Minibinder design against a small secreted protein from Penicillium

The target is a small secreted protein from Penicillium, or possibly one domain of it.

Target sequence: MQISQLLLATGLFASSIFAAPIANSDWTIRDMKRVCNSENTSCTWTFGIDSGSGITDCTYVVEADDASHADGGLSKCGEYSVSSGWSGQFDPTNGFTTFSVVNDETRQQIWPGYEDSQLVSGEVVKPDQSYPPTALP

Starting binder sequence: DLEKFILYPDMEIVKAQIPFMKKMLERKLKKLSSSKDAEKLVKKFERVAKRFNKRVEAMEKMLQ

This is the structural model for those sequences.
Amino acid sequence: MQISQLLLATGLFASSIFAAPIANSDWTIRDMKRVCNSENTSCTWTFGIDSGSGITDCTYVVEADDASHADGGLSKCGEYSVSSGWSGQFDPTNGFTTFSVVNDETRQQIWPGYEDSQLVSGEVVKPDQSYPPTALP
Amino acid sequence: DLEKFILYPDMEIVKAQIPFMKKMLERKLKKLSSSKDAEKLVKKFERVAKRFNKRVEAMEKMLQ
Repeated sequence: MQISQLLLATGLFASSIFAAPIANSDWTIRDMKRVCNSENTSCTWTFGIDSGSGITDCTYVVEADDASHADGGLSKCGEYSVSSGWSGQFDPTNGFTTFSVVNDETRQQIWPGYEDSQLVSGEVVKPDQSYPPTALP
Repeated sequence: DLEKFILYPDMEIVKAQIPFMKKMLERKLKKLSSSKDAEKLVKKFERVAKRFNKRVEAMEKMLQ
């Protein structure tokens, strides 16, 4: 059975099996919540980024006039780069915010999104939302 | 190219908004009973999505 020793050397390094499935796992945004101050000049988003290798807790702050309807800047949450934008152009009565969440090391990303109606009263969004990551170009 | 995402985060956000609006359209269409109202909503989606796609194309040309 010398073939089994060669398989270890050649690429049934499918012991690499332990790495590939993790890289293909959906990411889950856990416990998403947005809390804005009464003047709507600051909105704080809190959430966990769960890529399967642990949860990275993120606090993401948007400061602007009409902050709940504003684009957020680029900031870091652990190994992730996060940015956000709001649009009401499709439905002005129920806009939405999308995020870009990029893992700087693996060069993978997801695009989470939340409707304004999901974020009422600063309640935690349930159920948690999951996304298949894609590679950066 | 990670550097593009650092310099042009707005491009990735606009790219993200298009498929999200499509999901919103699909949910809204399931609730409509009028074909006239459905056609109107689809045409609105197409106009907004075309505008967002043009923004992405313009940003991509600036990065080439």

Every structure and binding outcome here comes from computation rather than experiment.

Candidate 1 is K44M. In the binder's second helix, K44 lies against target F90 and hydrogen-bonds to its backbone. The mutant is likely a poorer binder than the running best, here the starting design. M44 keeps the contact but cannot donate the hydrogen bond, which probably explains the drop. Binder E12 and A16 also lose contacts with target Q109 and T98, respectively.

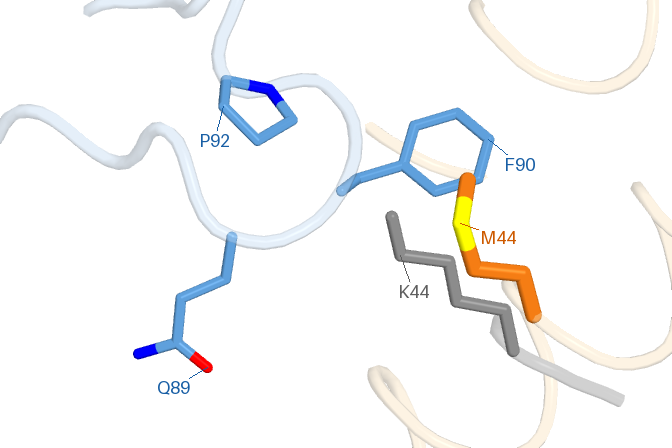
K44M near target Q89, F90 and P92, with the old side chain gray, the new one orange and target residues blue. Dashes in these pictures mark polar contacts in a single prediction; the text counts only contacts that most of the models share.

Candidate 2 is E12M, in the first helix, where E12 hydrogen-bonds to target Q109. With this mutation, predicted binding goes up. M12 rests on target W111, and binder Y8 takes over the bond to Q109 and reaches P137, while binder K15 leaves W111. A flexible, nonpolar methionine plausibly suits the indole ring better than a carboxylate does. E12M is carried forward.

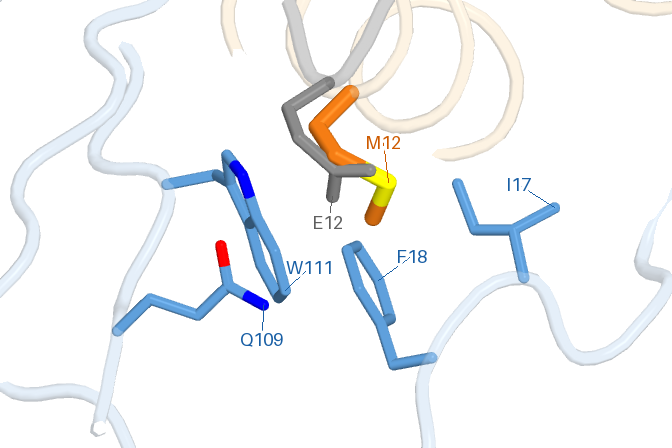
E12M with target I17, F18, Q109 and W111, the old binder overlaid on the new pose.

Candidate 3 is L29S. Binder L29, in the first helix, touches L7 in the target's hydrophobic N-terminal stretch. The predicted hold on the target is looser. S29 finds no lasting partner, and binder K22 and L25 lose their contacts with that stretch too. Serine may be too small and polar to hold it, so leucine stays.

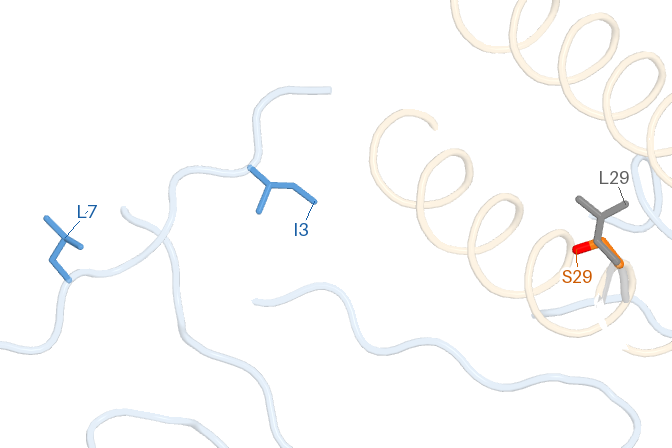
L29S beside target I3 and L7.

Candidate 4 is A16N, at a first-helix alanine that touches target W111. In a word, the prediction is better. N16 still meets W111, binder I13 and Q17 gain contacts with target F99 and T98, respectively, and some contacts with the target's N-terminal stretch disappear. The helix may sit better on the target's strands, though no new hydrogen bond accounts for the gain. A16N joins the running best.

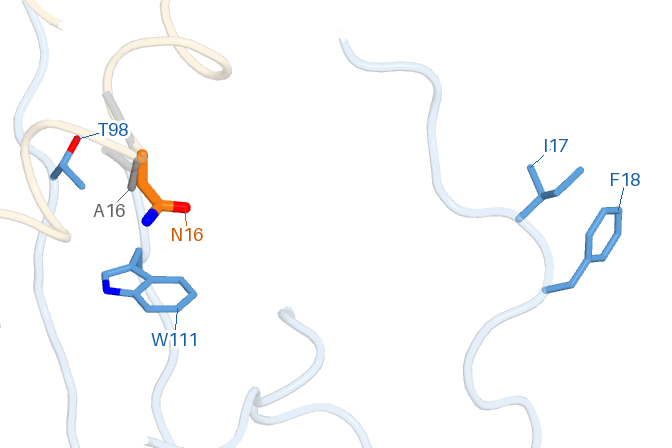
A16N with target I17, F18, T98 and W111.

Candidate 5 is S35Y, at a second-helix serine with no consistent target contact. It keeps predicted affinity about level with the running best. Y35 reaches target L6, but this peripheral contact seems to add little, and the mutation is not kept.

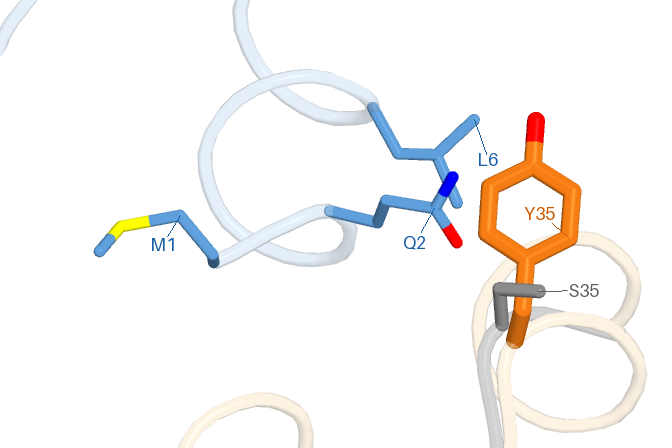
S35Y near target M1, Q2 and L6.

Candidate 6 combines M12A and F45V. Binder M12 covers target W111, and F45, in the second helix, meets target F90. The result is likely a far poorer binder than the running best, and it cannot be placed on the target with confidence. Both mutations remove hydrophobic bulk beside an aromatic ring, so either or both could be responsible. Neither is kept.

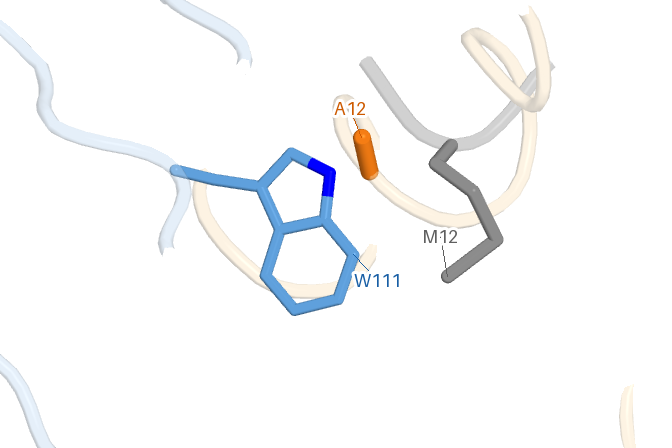
M12A beside target W111.

Candidate 7 combines F20I and L25P in the first helix. Binder F20 lies across target F96, G113, Y114 and E115, and L25 touches F90. Predicted binding goes down sharply, and no reliable bound arrangement emerges. Isoleucine lacks the broad face of a ring, and proline tends to break a helix in its middle, but their effects cannot be separated here. Both are dropped.

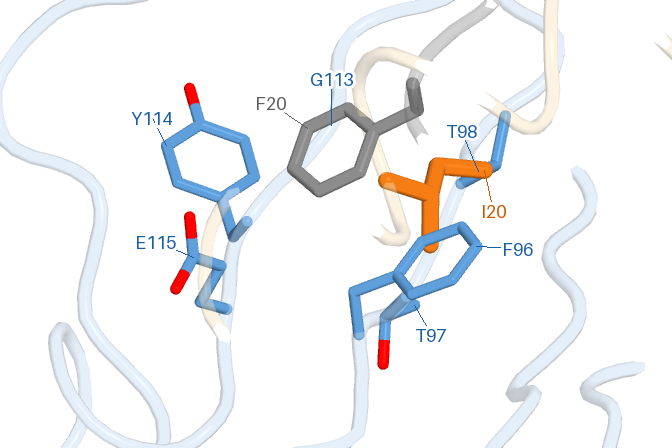
F20I with target F96, T97, T98, G113, Y114 and E115, the variant overlaid on the earlier design's pose.

Candidate 8 is N16V, at the binder asparagine next to target W111. The modelled hold is much looser. V16 touches both W111 and T98, while binder I13 loses T98. Unlike alanine and asparagine, valine branches right beside the backbone, which may strain the helix or crowd this spot. N16 stays.

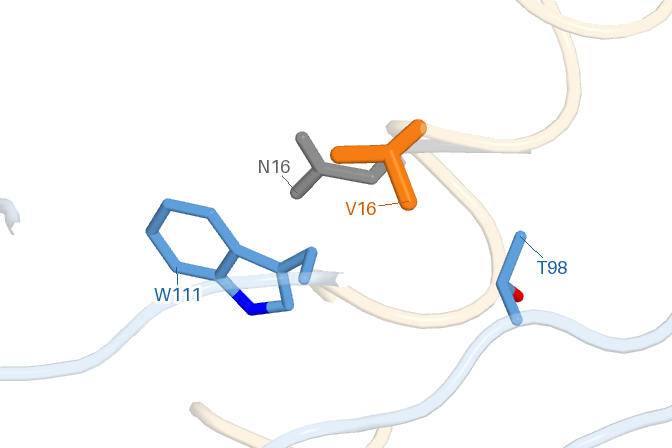
N16V beside target T98 and W111.

Candidate 9 combines F5H and R27E in the first helix. Binder F5 touches target L74, and R27 forms a salt bridge with target E115. The prediction comes out neutral. H5 keeps the L74 contact, while E27, now the same charge as E115, has no stable partner. The salt bridge appears dispensable, at least in this pairing. The running best is unchanged.

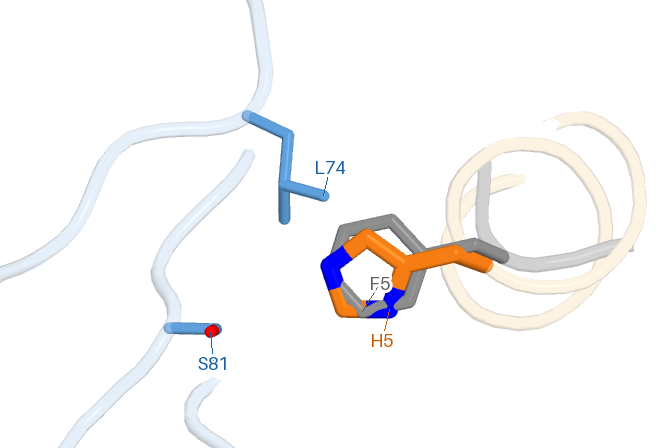
F5H near target L74 and S81.

Candidate 10 combines L32Y and F52Y. L32 sits in the binder's loop with no regular target contact, and F52, in the second helix, rests against target S87 and Q89. The pair leaves predicted affinity near baseline. Y32 finds no partner, and Y52 keeps both contacts and adds a hydrogen bond to S87, which may merely replace one to water. Neither is kept.

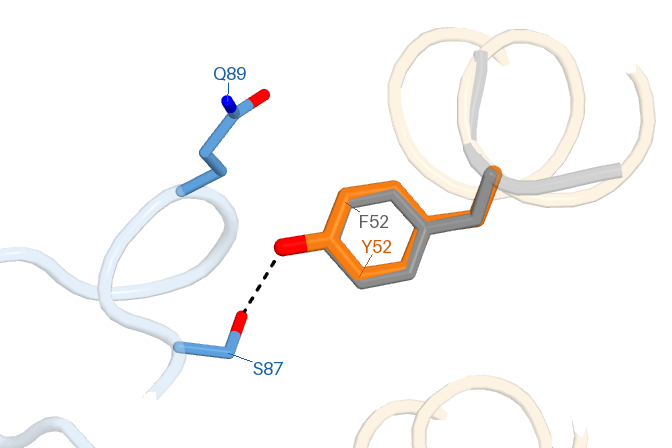
F52Y beside target S87 and Q89.

Candidate 11 is F5H alone, at the binder ring that touches target L74. It is likely on par with the running best. H5 holds the same contact, suggesting that a smaller, more polar ring serves about as well here. F5 stays.

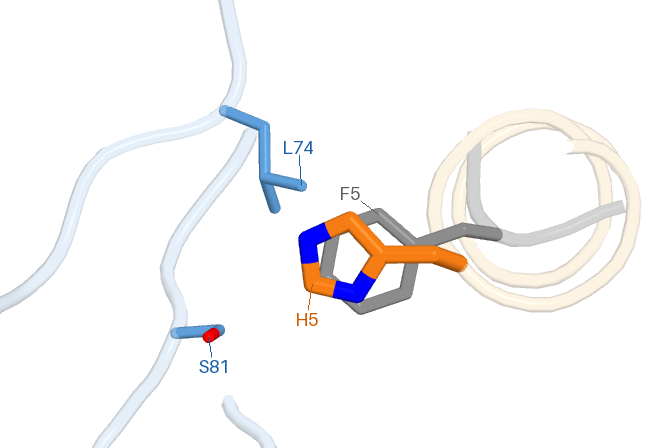
F5H with target L74 and S81.

Candidate 12 is F52A, which removes the binder ring lying against target S87 and Q89. Predicted binding stays about where it was. A52 no longer reaches the target, and binder Q17 loses its hydrogen bond to the G85 backbone and its contact with T98. Together with the tyrosine result, this suggests that position 52 contributes little. The mutation is not kept.

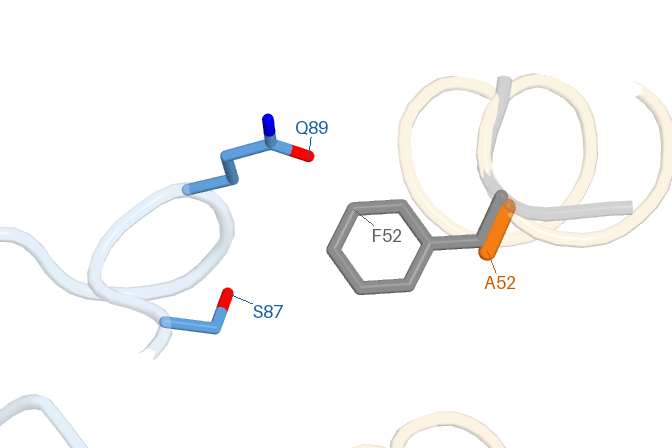
F52A near target S87 and Q89.

Candidate 13 combines P9N and D10R in the first helix. Binder P9 only grazes target S83 and S100, and D10 has no persistent target contact. The predicted hold is tighter. N9 hydrogen-bonds to S100, while R10 forms a salt bridge with target D71 and hydrogen-bonds to the backbone of G72 and S84. Binder F5 gains contacts with target S81 and V102, and I6 with L74. Matching these polar groups probably helps, as may removing a proline from the helix, but neither mutation can be credited alone. Both are carried forward.

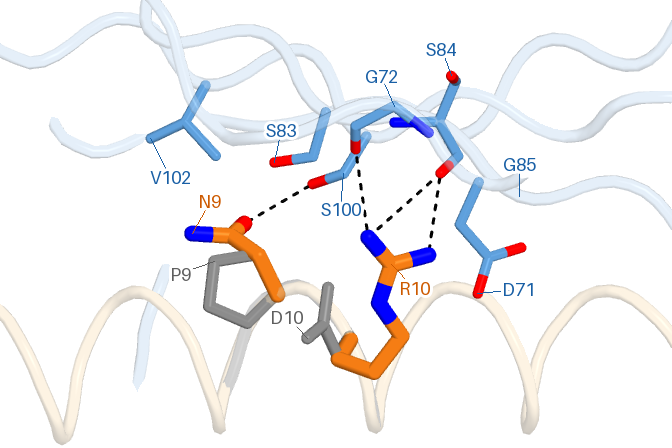
P9N and D10R with target D71, G72, S83, S84, G85, S100 and V102.

Candidate 14 is R55Y, at a second-helix arginine that just brushes target Q89. In short, the prediction is neutral. Y55 makes no sustained contact, and binder F52 loses target S87. This end of the helix seems marginal to the interface, and R55 stays.

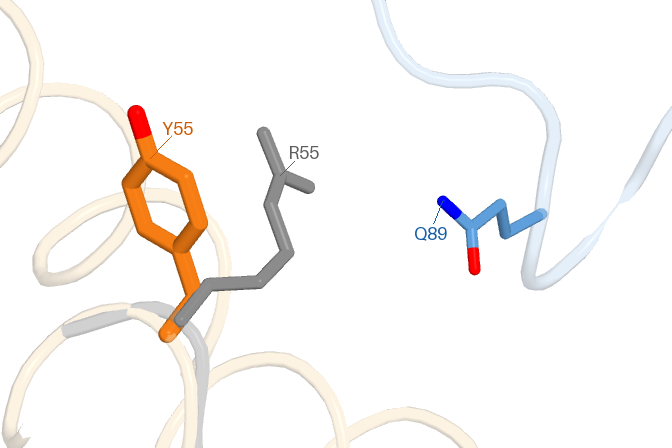
R55Y near target Q89.

Candidate 15 is F5Y. Binder F5 now touches target L74, S81 and V102. Predicted affinity remains close to that of the running best. Y5 keeps L74 and S81, gives up V102 and hydrogen-bonds to target D104, apparently an even trade. It is not kept.

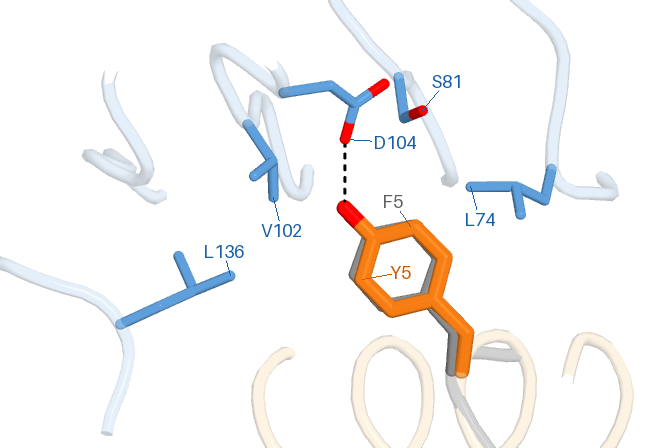
F5Y with target L74, S81, V102, D104 and L136.

Candidate 16 combines K28L and F52Y. Binder K28, in the first helix, lies along target F90 and forms a salt bridge with D91, while F52 meets S87 and Q89. The pair is likely on par with the running best. L28 keeps only F90, and Y52 again hydrogen-bonds to S87. Either both changes matter little or they offset each other, and neither is kept.

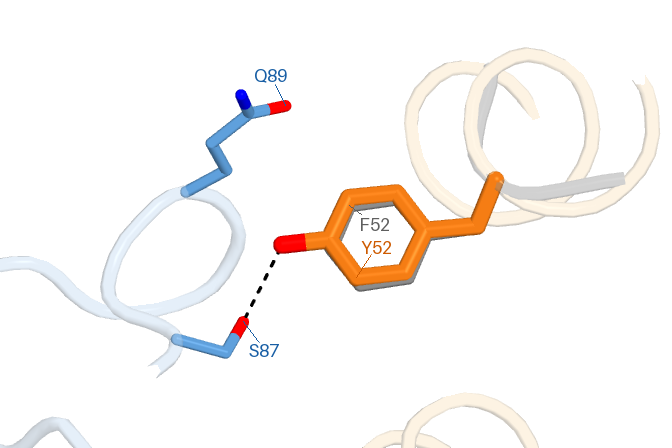
F52Y with target S87 and Q89.

Candidate 17 is R51K, at a second-helix arginine that hydrogen-bonds to target Q89. Predicted binding stays put. The shorter K51 only skims Q89, so that bond probably contributes little. R51 stays.

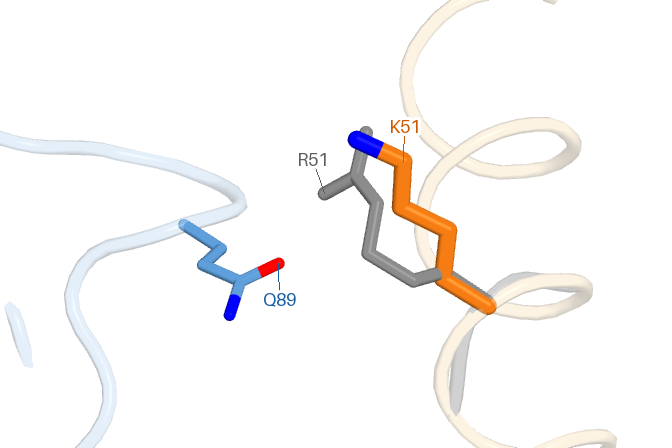
R51K beside target Q89, the old binder overlaid on the new pose.

The best design overall is candidate 13, which carries P9N, D10R, E12M and A16N. It is predicted to bind far better than the starting design, with a confidently modelled interface.

Final binder sequence: DLEKFILYNRMMIVKNQIPFMKKMLERKLKKLSSSKDAEKLVKKFERVAKRFNKRVEAMEKMLQ

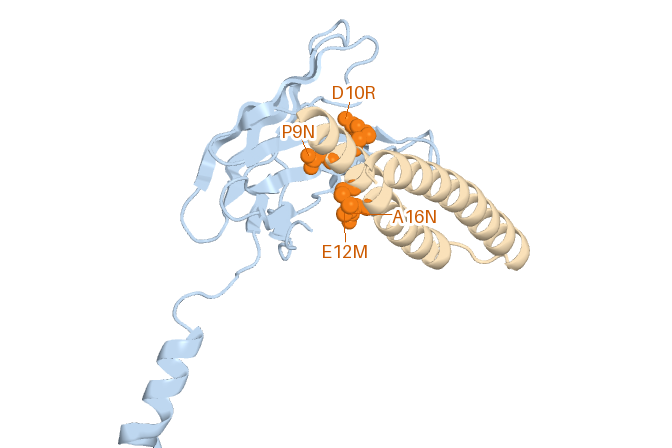
The final complex, with the target pale blue, the binder pale orange and side chains that differ from the start as orange spheres.

The predictions favor a binder whose first helix lies along the target's strands and matches their changing chemistry. Near target S100 and D71, they favor a hydrogen-bonding side chain at binder position 9 together with a long, positive one at 10. At target W111, they favor methionine at 12 and asparagine at 16. Target F90 and F96 are covered by binder F20, M21, M24, L25, L41 and F45, a hydrophobic group that appears worth preserving, although only some members were mutated, and only in pairs. Binder K44 is best left able to bond to the F90 backbone, and L29 left hydrophobic.

Position 5 accepts each ring tried, while positions 35, 51, 52 and 55 tolerate change without predicted gain, and the salt bridges from 27 and 28 appear optional. The changes to avoid are valine at 16 and, judging from the paired mutations, shrinking the side chains that cover the target's aromatic rings or putting proline in the middle of the first helix.